Nanobody mutations against a Streptomyces FkbM family methyltransferase

An arginine on a target helix, ringed by polar and nonpolar binder side chains, marks this site on an FkbM family methyltransferase from Streptomyces. The binder is a 119-residue nanobody. All structures and binding outcomes here come from calculation, and none from experiment.

Target sequence: MEAPVRTLDQLAHEAGLERLTFVKADVEGAELAVLMGSSATLRRHRPTLLLEIERRHLAKYGVDPADVLRHLRGFGYQAHRRWRCRWVPVPRVTDDCRNYLFTA

Starting nanobody: QVQLAETGGGLVQPGGARTLSCAASESISSFSIMGWYRQAPGKPRELVAEIFDYGFINYGDSLKGRFTISRDNAANTVNLQMNNLAPEDTALYYCNALRGRRYTLPEYWGQGTQVTVSS

The two are predicted to dock like this:
Amino acid sequence: MEAPVRTLDQLAHEAGLERLTFVKADVEGAELAVLMGSSATLRRHRPTLLLEIERRHLAKYGVDPADVLRHLRGFGYQAHRRWRCRWVPVPRVTDDCRNYLFTA
Amino acid sequence: QVQLAETGGGLVQPGGARTLSCAASESISSFSIMGWYRQAPGKPRELVAEIFDYGFINYGDSLKGRFTISRDNAANTVNLQMNNLAPEDTALYYCNALRGRRYTLPEYWGQGTQVTVSS
Repeated sequence: MEAPVRTLDQLAHEAGLERLTFVKADVEGAELAVLMGSSATLRRHRPTLLLEIERRHLAKYGVDPADVLRHLRGFGYQAHRRWRCRWVPVPRVTDDCRNYLFTA
Repeated sequence: QVQLAETGGGLVQPGGARTLSCAASESISSFSIMGWYRQAPGKPRELVAEIFDYGFINYGDSLKGRFTISRDNAANTVNLQMNNLAPEDTALYYCNALRGRRYTLPEYWGQGTQVTVSS
């Protein structure tokens, strides 16, 4: 049974949001689909995004982990991974890390 | 200063076709995203289509199938082919370009070109 995918633009509109500063998403591989329909939110609100990026989940949608970062870079986002007690910038999404913070 | 210039607007009959073209004052390859938006009278501006520098294309919800965005590197333009036009497509069409950078998101807009579909 598939659940409908909602974009950030749809959710922000339905909730009447005037500000959106942080999004945490764990949609088990639908991350890029959510983001592909969220251009207005990514342009206007520039939320920090906490995403779980896993190759095994993304593969169900024909998506590579690098595609998520590439899409967000079009909006000027930078990726970070957890290292010790800090978020540190990384140039790539890799298979040894699942949780990424994206800041604009 | 980046300048975007739209051409190709005008009056068109229902069911007709039109190509809009957006010329940029610098190389279109310098933008992470270029696209077309439109604003009909009394309505908010909405996305028509955008094309990313890596080739991904995003179309507005109700516009898929009738409109095609493409990049012409030789002419240094981003083009919007519009087919099977209807009166609800009447709007001012704007070219948009985005340079994906951290902390700031430089965004550029053309002055717009009017497309009017007769009723």

Numbering is sequential along each chain, without antibody conventions. That arginine, target Arg43, initially meets binder Tyr37, Glu50, Asn96, Leu98 and Glu107. Nearby, CDR1 lies against target Gly74 and Phe75, while CDR2 reaches target Met36, Arg70 and His71. Every mutation is in the binder, and each variant is compared with the template, the best design so far.

1. Proline 106 to asparagine, in CDR3, increases predicted affinity. Neither residue holds a steady target contact, but binder Tyr103 gains a backbone hydrogen bond with target Gly76, packing on target Gln78 and a hydrogen bond to target His80. Binder Ile33 loses target Gly74. Removing proline's backbone constraint may let the loop settle differently. This variant becomes the template.

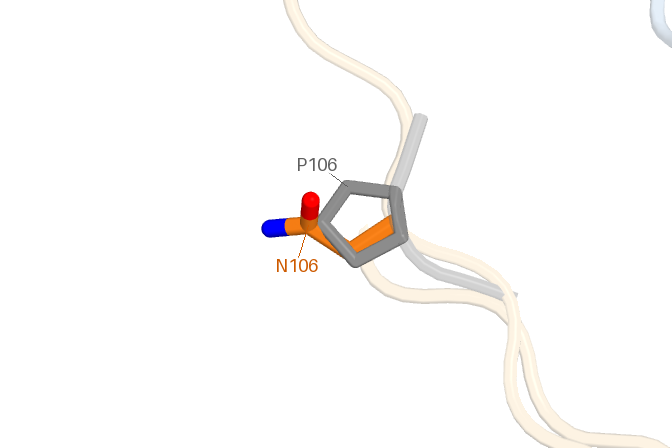
Proline 106 to asparagine, with no target residue near enough to draw; close-ups show old side chains gray, new ones orange and target residues blue. These views use one predicted model apiece and draw its polar contacts as dashes; only those that persist from model to model count as bonds in the text.

2. Tyrosine 54 to asparagine in CDR2, with tyrosine 103 to aspartate in CDR3, makes predicted binding much weaker. Tyr54 lies against target Arg70 and His71 in the template, and Tyr103 covers target Gln78, His80, Thr103 and Ala104. The variant yields no reliable bound structure, so neither lost ring can be singled out.

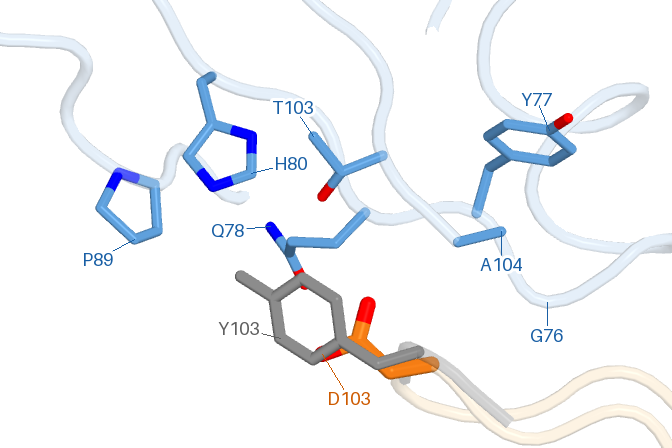
Tyrosine 103 to aspartate, with target Gly76, Gln78, His80, Thr103 and Ala104.

3. Threonine 104 to histidine and glutamate 107 to tryptophan, both in CDR3, are strongly disfavored by the calculation. Binder position 104 only grazes the target either way. Trp107 has no steady contact, whereas Glu107 forms a salt bridge with target Arg43. Losing that charge pair is a plausible cause, though hydrogen bonds to target Ser39 and His80 also disappear.

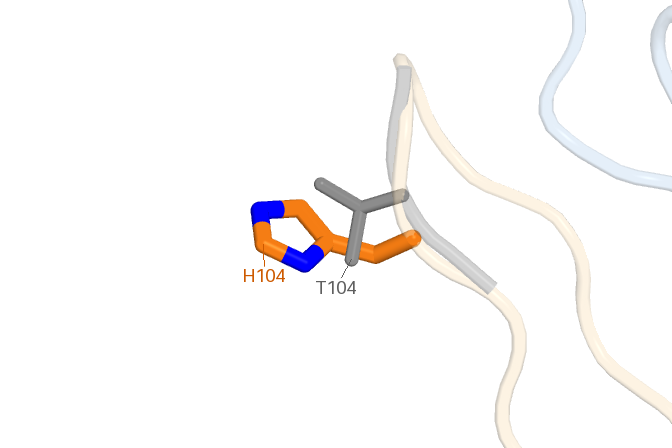
Threonine 104 to histidine, with no target residue in drawing range.

4. Serine 32 to arginine in CDR1, with leucine 98 to isoleucine in CDR3, is predicted to weaken binding. Arg32 trades serine's hydrogen bond to the target Gly74 backbone for one to the target Arg70 backbone, bringing two positive charges close. Ile98 still packs on target Arg43 and adds Phe75, while binder Tyr54 loses packing on target His71. Repulsion may contribute, but the mutations are not separated.

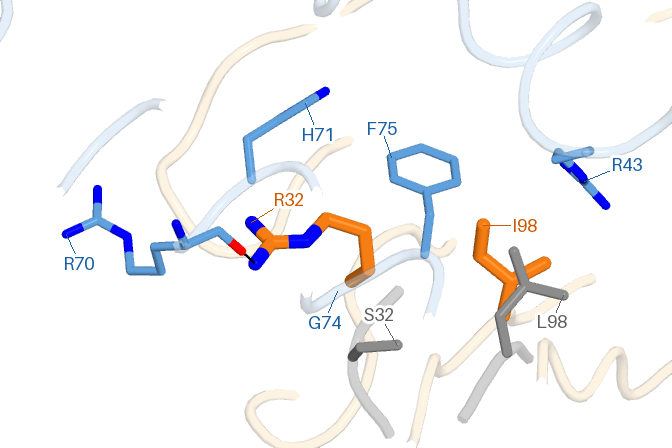
Serine 32 to arginine and leucine 98 to isoleucine, with target Arg43, Arg70, Gly74 and Phe75.

5. With phenylalanine 52 to isoleucine in CDR2 and tyrosine 103 to glycine, the modelled interaction gets weaker. Phe52 spans target His71 and Phe75, while Ile52 reaches only His71. Gly103 keeps the backbone bond with target Gly76 but gives up all of tyrosine's side-chain contacts. Either loss of aromatic surface could be responsible.

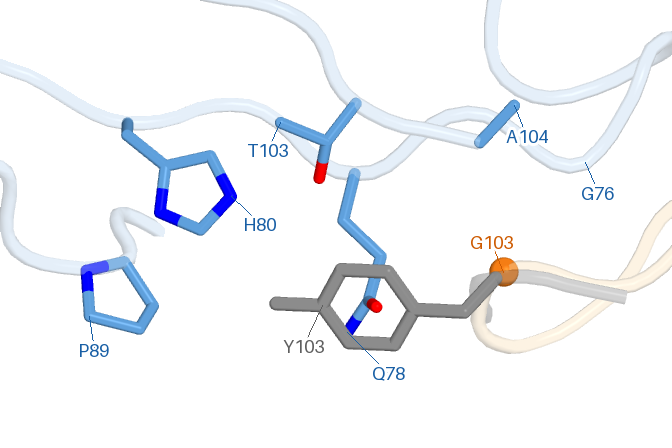
Tyrosine 103 to glycine, with target Gly76, Gln78, His80, Thr103 and Ala104.

6. Isoleucine 33 to proline in CDR1, with leucine 105 to phenylalanine in CDR3, makes predicted binding stronger. Both keep their target partners: Phe75 for Pro33, and Arg43, Arg46 and Phe75 for Phe105. Binder Asp53 gains a backbone hydrogen bond to target Arg70, and Tyr54 extends to target Val63 and Asp67, although Ser32's hold on target Gly74 and the bond to target His80 are lost. An aromatic ring suits flat arginine groups, and proline may stiffen CDR1, but the credit cannot be divided. Both mutations enter the template.

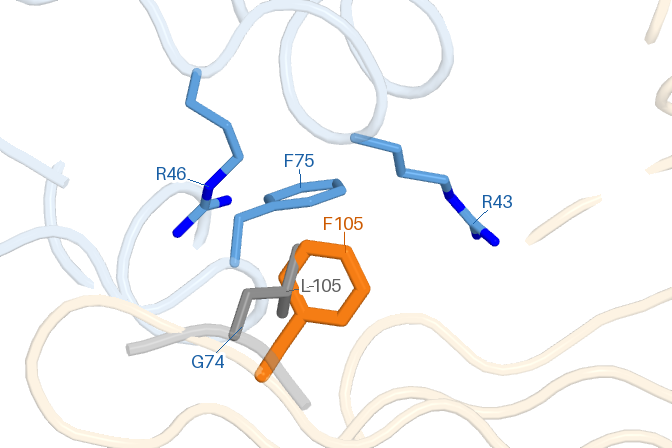
Leucine 105 to phenylalanine, with target Arg43, Arg46, Gly74 and Phe75.

7. Threonine 104 to leucine plus glutamate 107 to aspartate leaves predicted affinity about level, and the template stands. Leu104 remains peripheral, and Asp107 preserves the salt bridge with target Arg43. Alongside variant 3, this suggests that charge matters more than length at binder position 107.

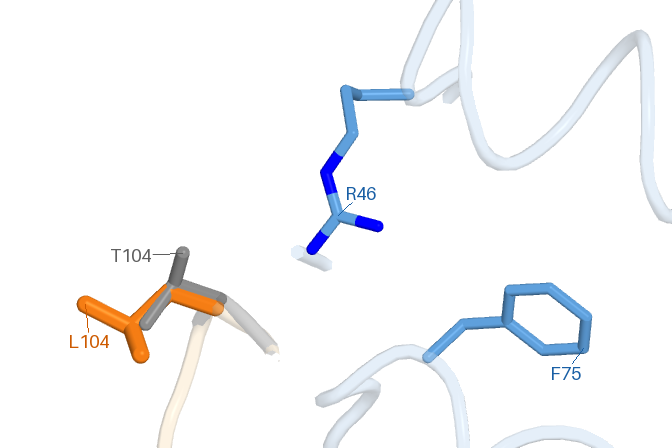
Threonine 104 to leucine, with target Arg46 and Phe75.

8. Leucine 98 to phenylalanine sharply decreases predicted affinity. The ring touches target Arg43 and Phe75, as leucine does, but binder Tyr37 loses packing on that arginine, and CDR2 loses contacts with target Arg70 and Val63. The larger side chain probably fits poorly and displaces its neighbors.

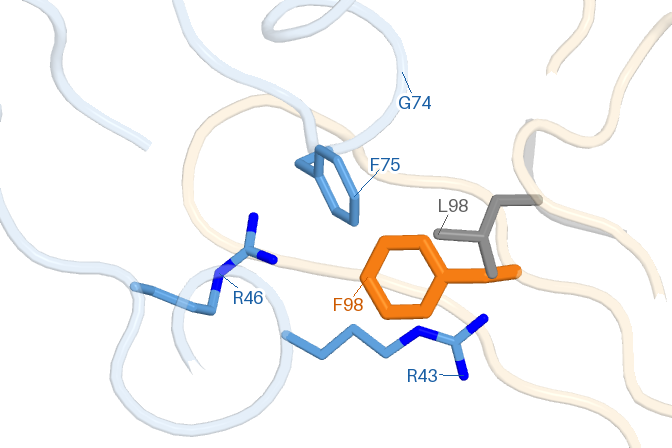
Leucine 98 to phenylalanine, with target Arg43, Arg46, Gly74 and Phe75.

9. Tyrosine 54 to serine with leucine 98 to isoleucine makes the modelled interaction far weaker. Tyr54 covers target Val63, Asp67, Arg70 and His71 and hydrogen-bonds to the histidine; serine merely brushes Arg70. Ile98 loses target Phe75, and binder Phe56 loses target Leu35 and Val63. As in variant 2, a small residue at 54 accompanies a large decline, though again with a second mutation.

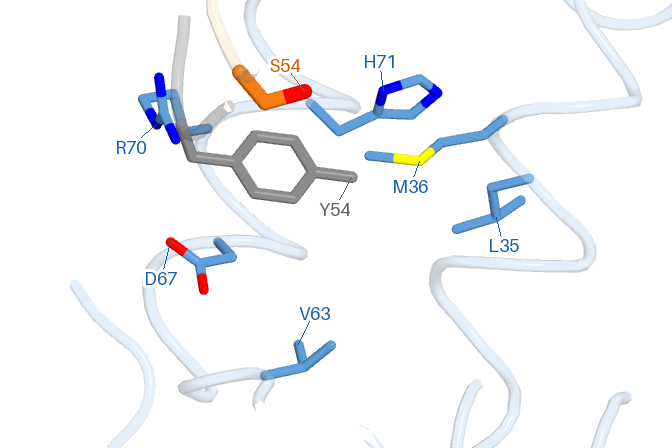
Tyrosine 54 to serine, with target Val63, Asp67, Arg70 and His71.

10. Asparagine 96 to glutamate and arginine 102 to serine, both in CDR3, make little difference to predicted binding and are not kept. Glu96 turns a hydrogen bond with target Arg43 into a salt bridge, while Ser102 gives up most of the contact with target Gln78. The effects may cancel, or both may be small.

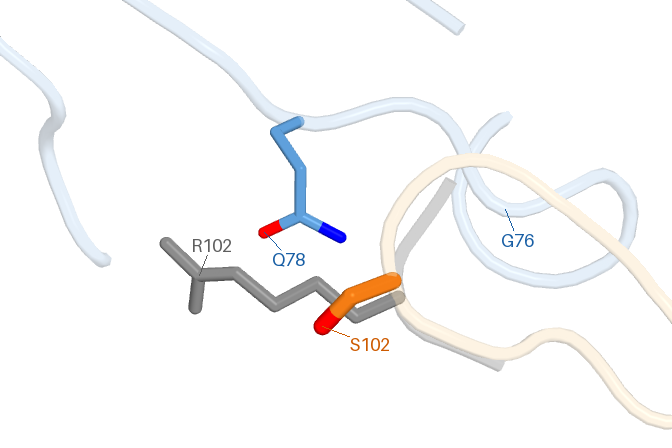
Arginine 102 to serine, with target Gly76 and Gln78.

11. For aspartate 53 to serine in CDR2, with tyrosine 103 to glycine, predicted affinity holds steady, so the template stays. Ser53 loses both the salt bridge and the backbone bond to target Arg70. Gly103 sheds tyrosine's packing but retains backbone hydrogen bonds to target Arg46 and Gly76. That tolerance points toward Ile52 as the problem in variant 5, although the template differs.

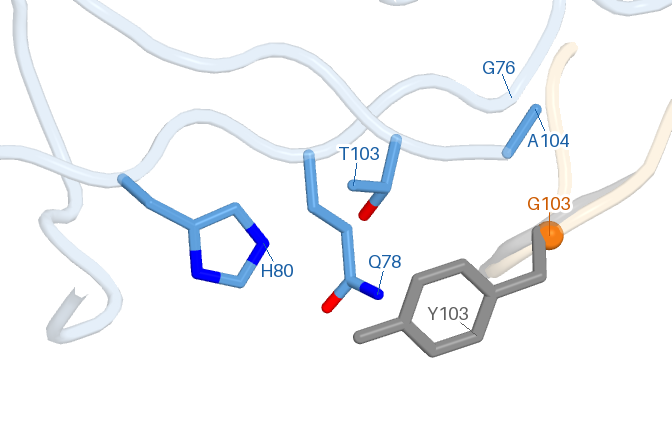
Tyrosine 103 to glycine, with target Gly76, Gln78, Thr103 and Ala104.

12. Tyrosine 103 to lysine is roughly neutral in the calculation and is not adopted. Lysine loses target Gln78, hydrogen-bonds to target Thr103 and still touches target Ala104. The backbone bonds to target Arg46 and Gly76 persist, suggesting that this position works mainly through its main chain.

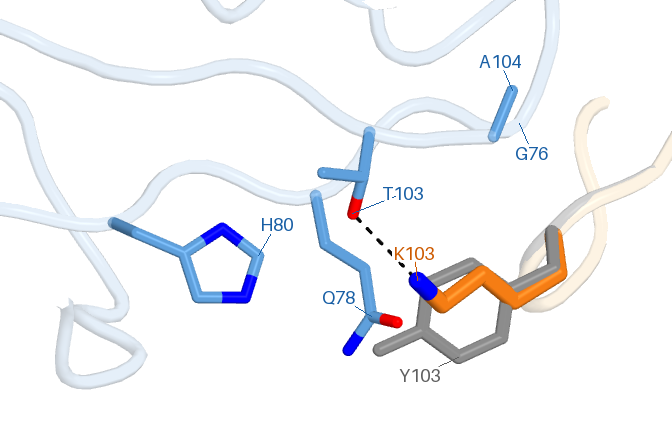
Tyrosine 103 to lysine, with target Gly76, Gln78, Thr103 and Ala104.

13. Tyrosine 54 to histidine with asparagine 58 to tyrosine, both in CDR2, leaves the modelled interaction about as strong, and the template remains. His54 keeps the hydrogen bond to target His71 and packs on target Leu32, Asp67 and His71. Tyr58 exchanges a hydrogen bond to the target Leu35 backbone for contact with target Gly37. A polar aromatic ring at 54 seems to supply what asparagine and serine lack.

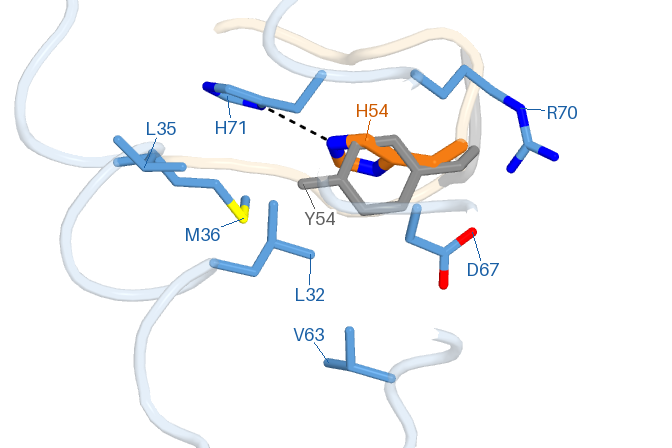
Tyrosine 54 to histidine, with target Leu32, Asp67, Arg70 and His71.

14. Phenylalanine 105 to tyrosine has no clear effect on predicted affinity and is set aside. Either ring packs on target Arg43, Arg46 and Phe75, and the hydroxyl finds no partner. Binder Gly100 loses its backbone bond with target Gly74 at no evident cost.

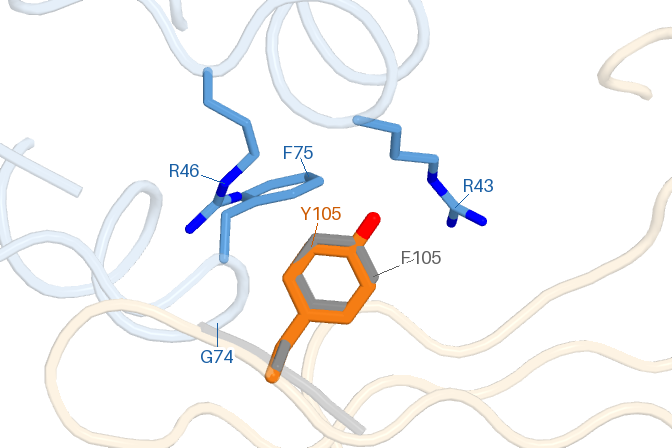
Phenylalanine 105 to tyrosine, with target Arg43, Arg46, Gly74 and Phe75.

15. Aspartate 53 to serine, on its own, leaves predicted binding essentially unchanged, and Asp53 stays. Both links to target Arg70 vanish, as in variant 11. This salt bridge apparently contributes little, perhaps because water competes well for the charges.

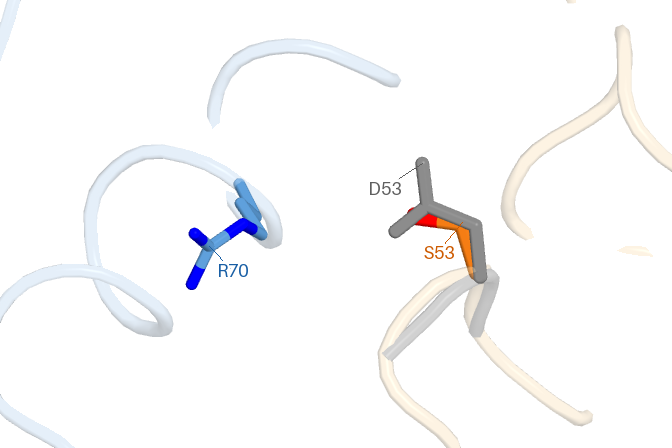
Aspartate 53 to serine, with target Arg70.

16. Asparagine 96 to aspartate is neither favored nor disfavored by the calculation, so Asn96 remains. A salt bridge replaces the hydrogen bond to target Arg43, and binder Asp53 loses its backbone bond to target Arg70. With binder Glu107 already paired to Arg43, another acid may add little.

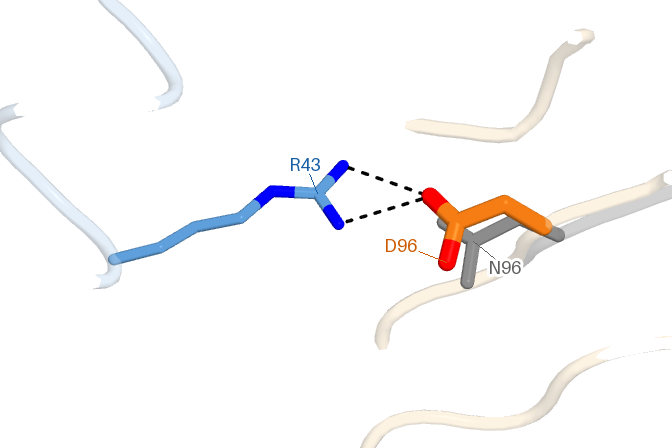
Asparagine 96 to aspartate, with target Arg43.

17. Leucine 98 to aspartate is predicted to weaken binding greatly. Leucine packs between target Arg43 and Phe75, whereas the aspartate variant cannot be placed on the target with confidence. Despite the nearby positive charge, this spot appears to need nonpolar packing, and burying a carboxylate is costly.

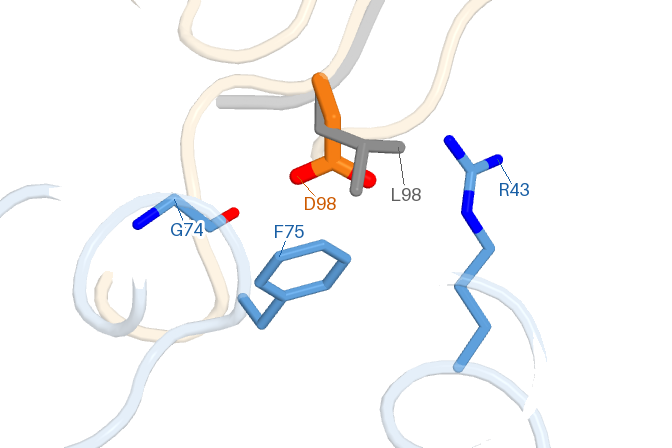
Leucine 98 to aspartate, overlaid on the template's pose, with target Arg43, Gly74 and Phe75.

18. With serine 32 to lysine, predicted affinity decreases steeply. Lysine packs on target Gly74, which serine only skims, but CDR2 loses contacts with target Arg70, Val63 and Leu35. Together with variant 4, this suggests that a long, positive side chain here disturbs the fit near target Arg70.

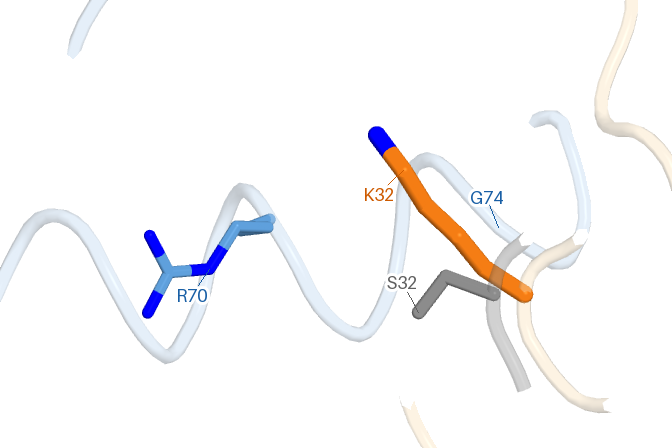
Serine 32 to lysine, with target Arg70 and Gly74.

The best design is variant 6, carrying proline 106 to asparagine, isoleucine 33 to proline and leucine 105 to phenylalanine. Its predicted binding is much stronger than that of the start, and its interface is modelled with confidence.

Final nanobody: QVQLAETGGGLVQPGGARTLSCAASESISSFSPMGWYRQAPGKPRELVAEIFDYGFINYGDSLKGRFTISRDNAANTVNLQMNNLAPEDTALYYCNALRGRRYTFNEYWGQGTQVTVSS

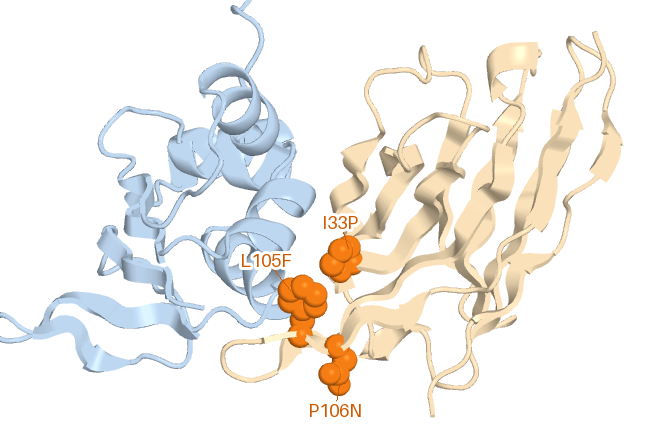
The final complex, with the target pale blue, the binder pale orange and side chains that differ from the start as orange spheres.

The predictions favor a binder that encloses target Arg43 and Phe75. They prefer leucine at binder position 98, accept phenylalanine or tyrosine at 105, and appear to want an acid at 107, with Tyr37 and a polar residue at 96 completing the arginine's surroundings. Against target His71, they favor Phe52 and a hydrogen-bonding ring, tyrosine or histidine, at binder position 54. Binder Pro33 and Asn106 are worth retaining, possibly for loop shape. Binder position 103 seems to need its backbone bonds more than its side chain, and 53 tolerates serine.

The calculations argue against phenylalanine or aspartate at binder position 98 and long, positive residues at 32. On the evidence of paired mutations only, they also discourage small residues at 54, isoleucine at 52 or 98, and tryptophan at 107.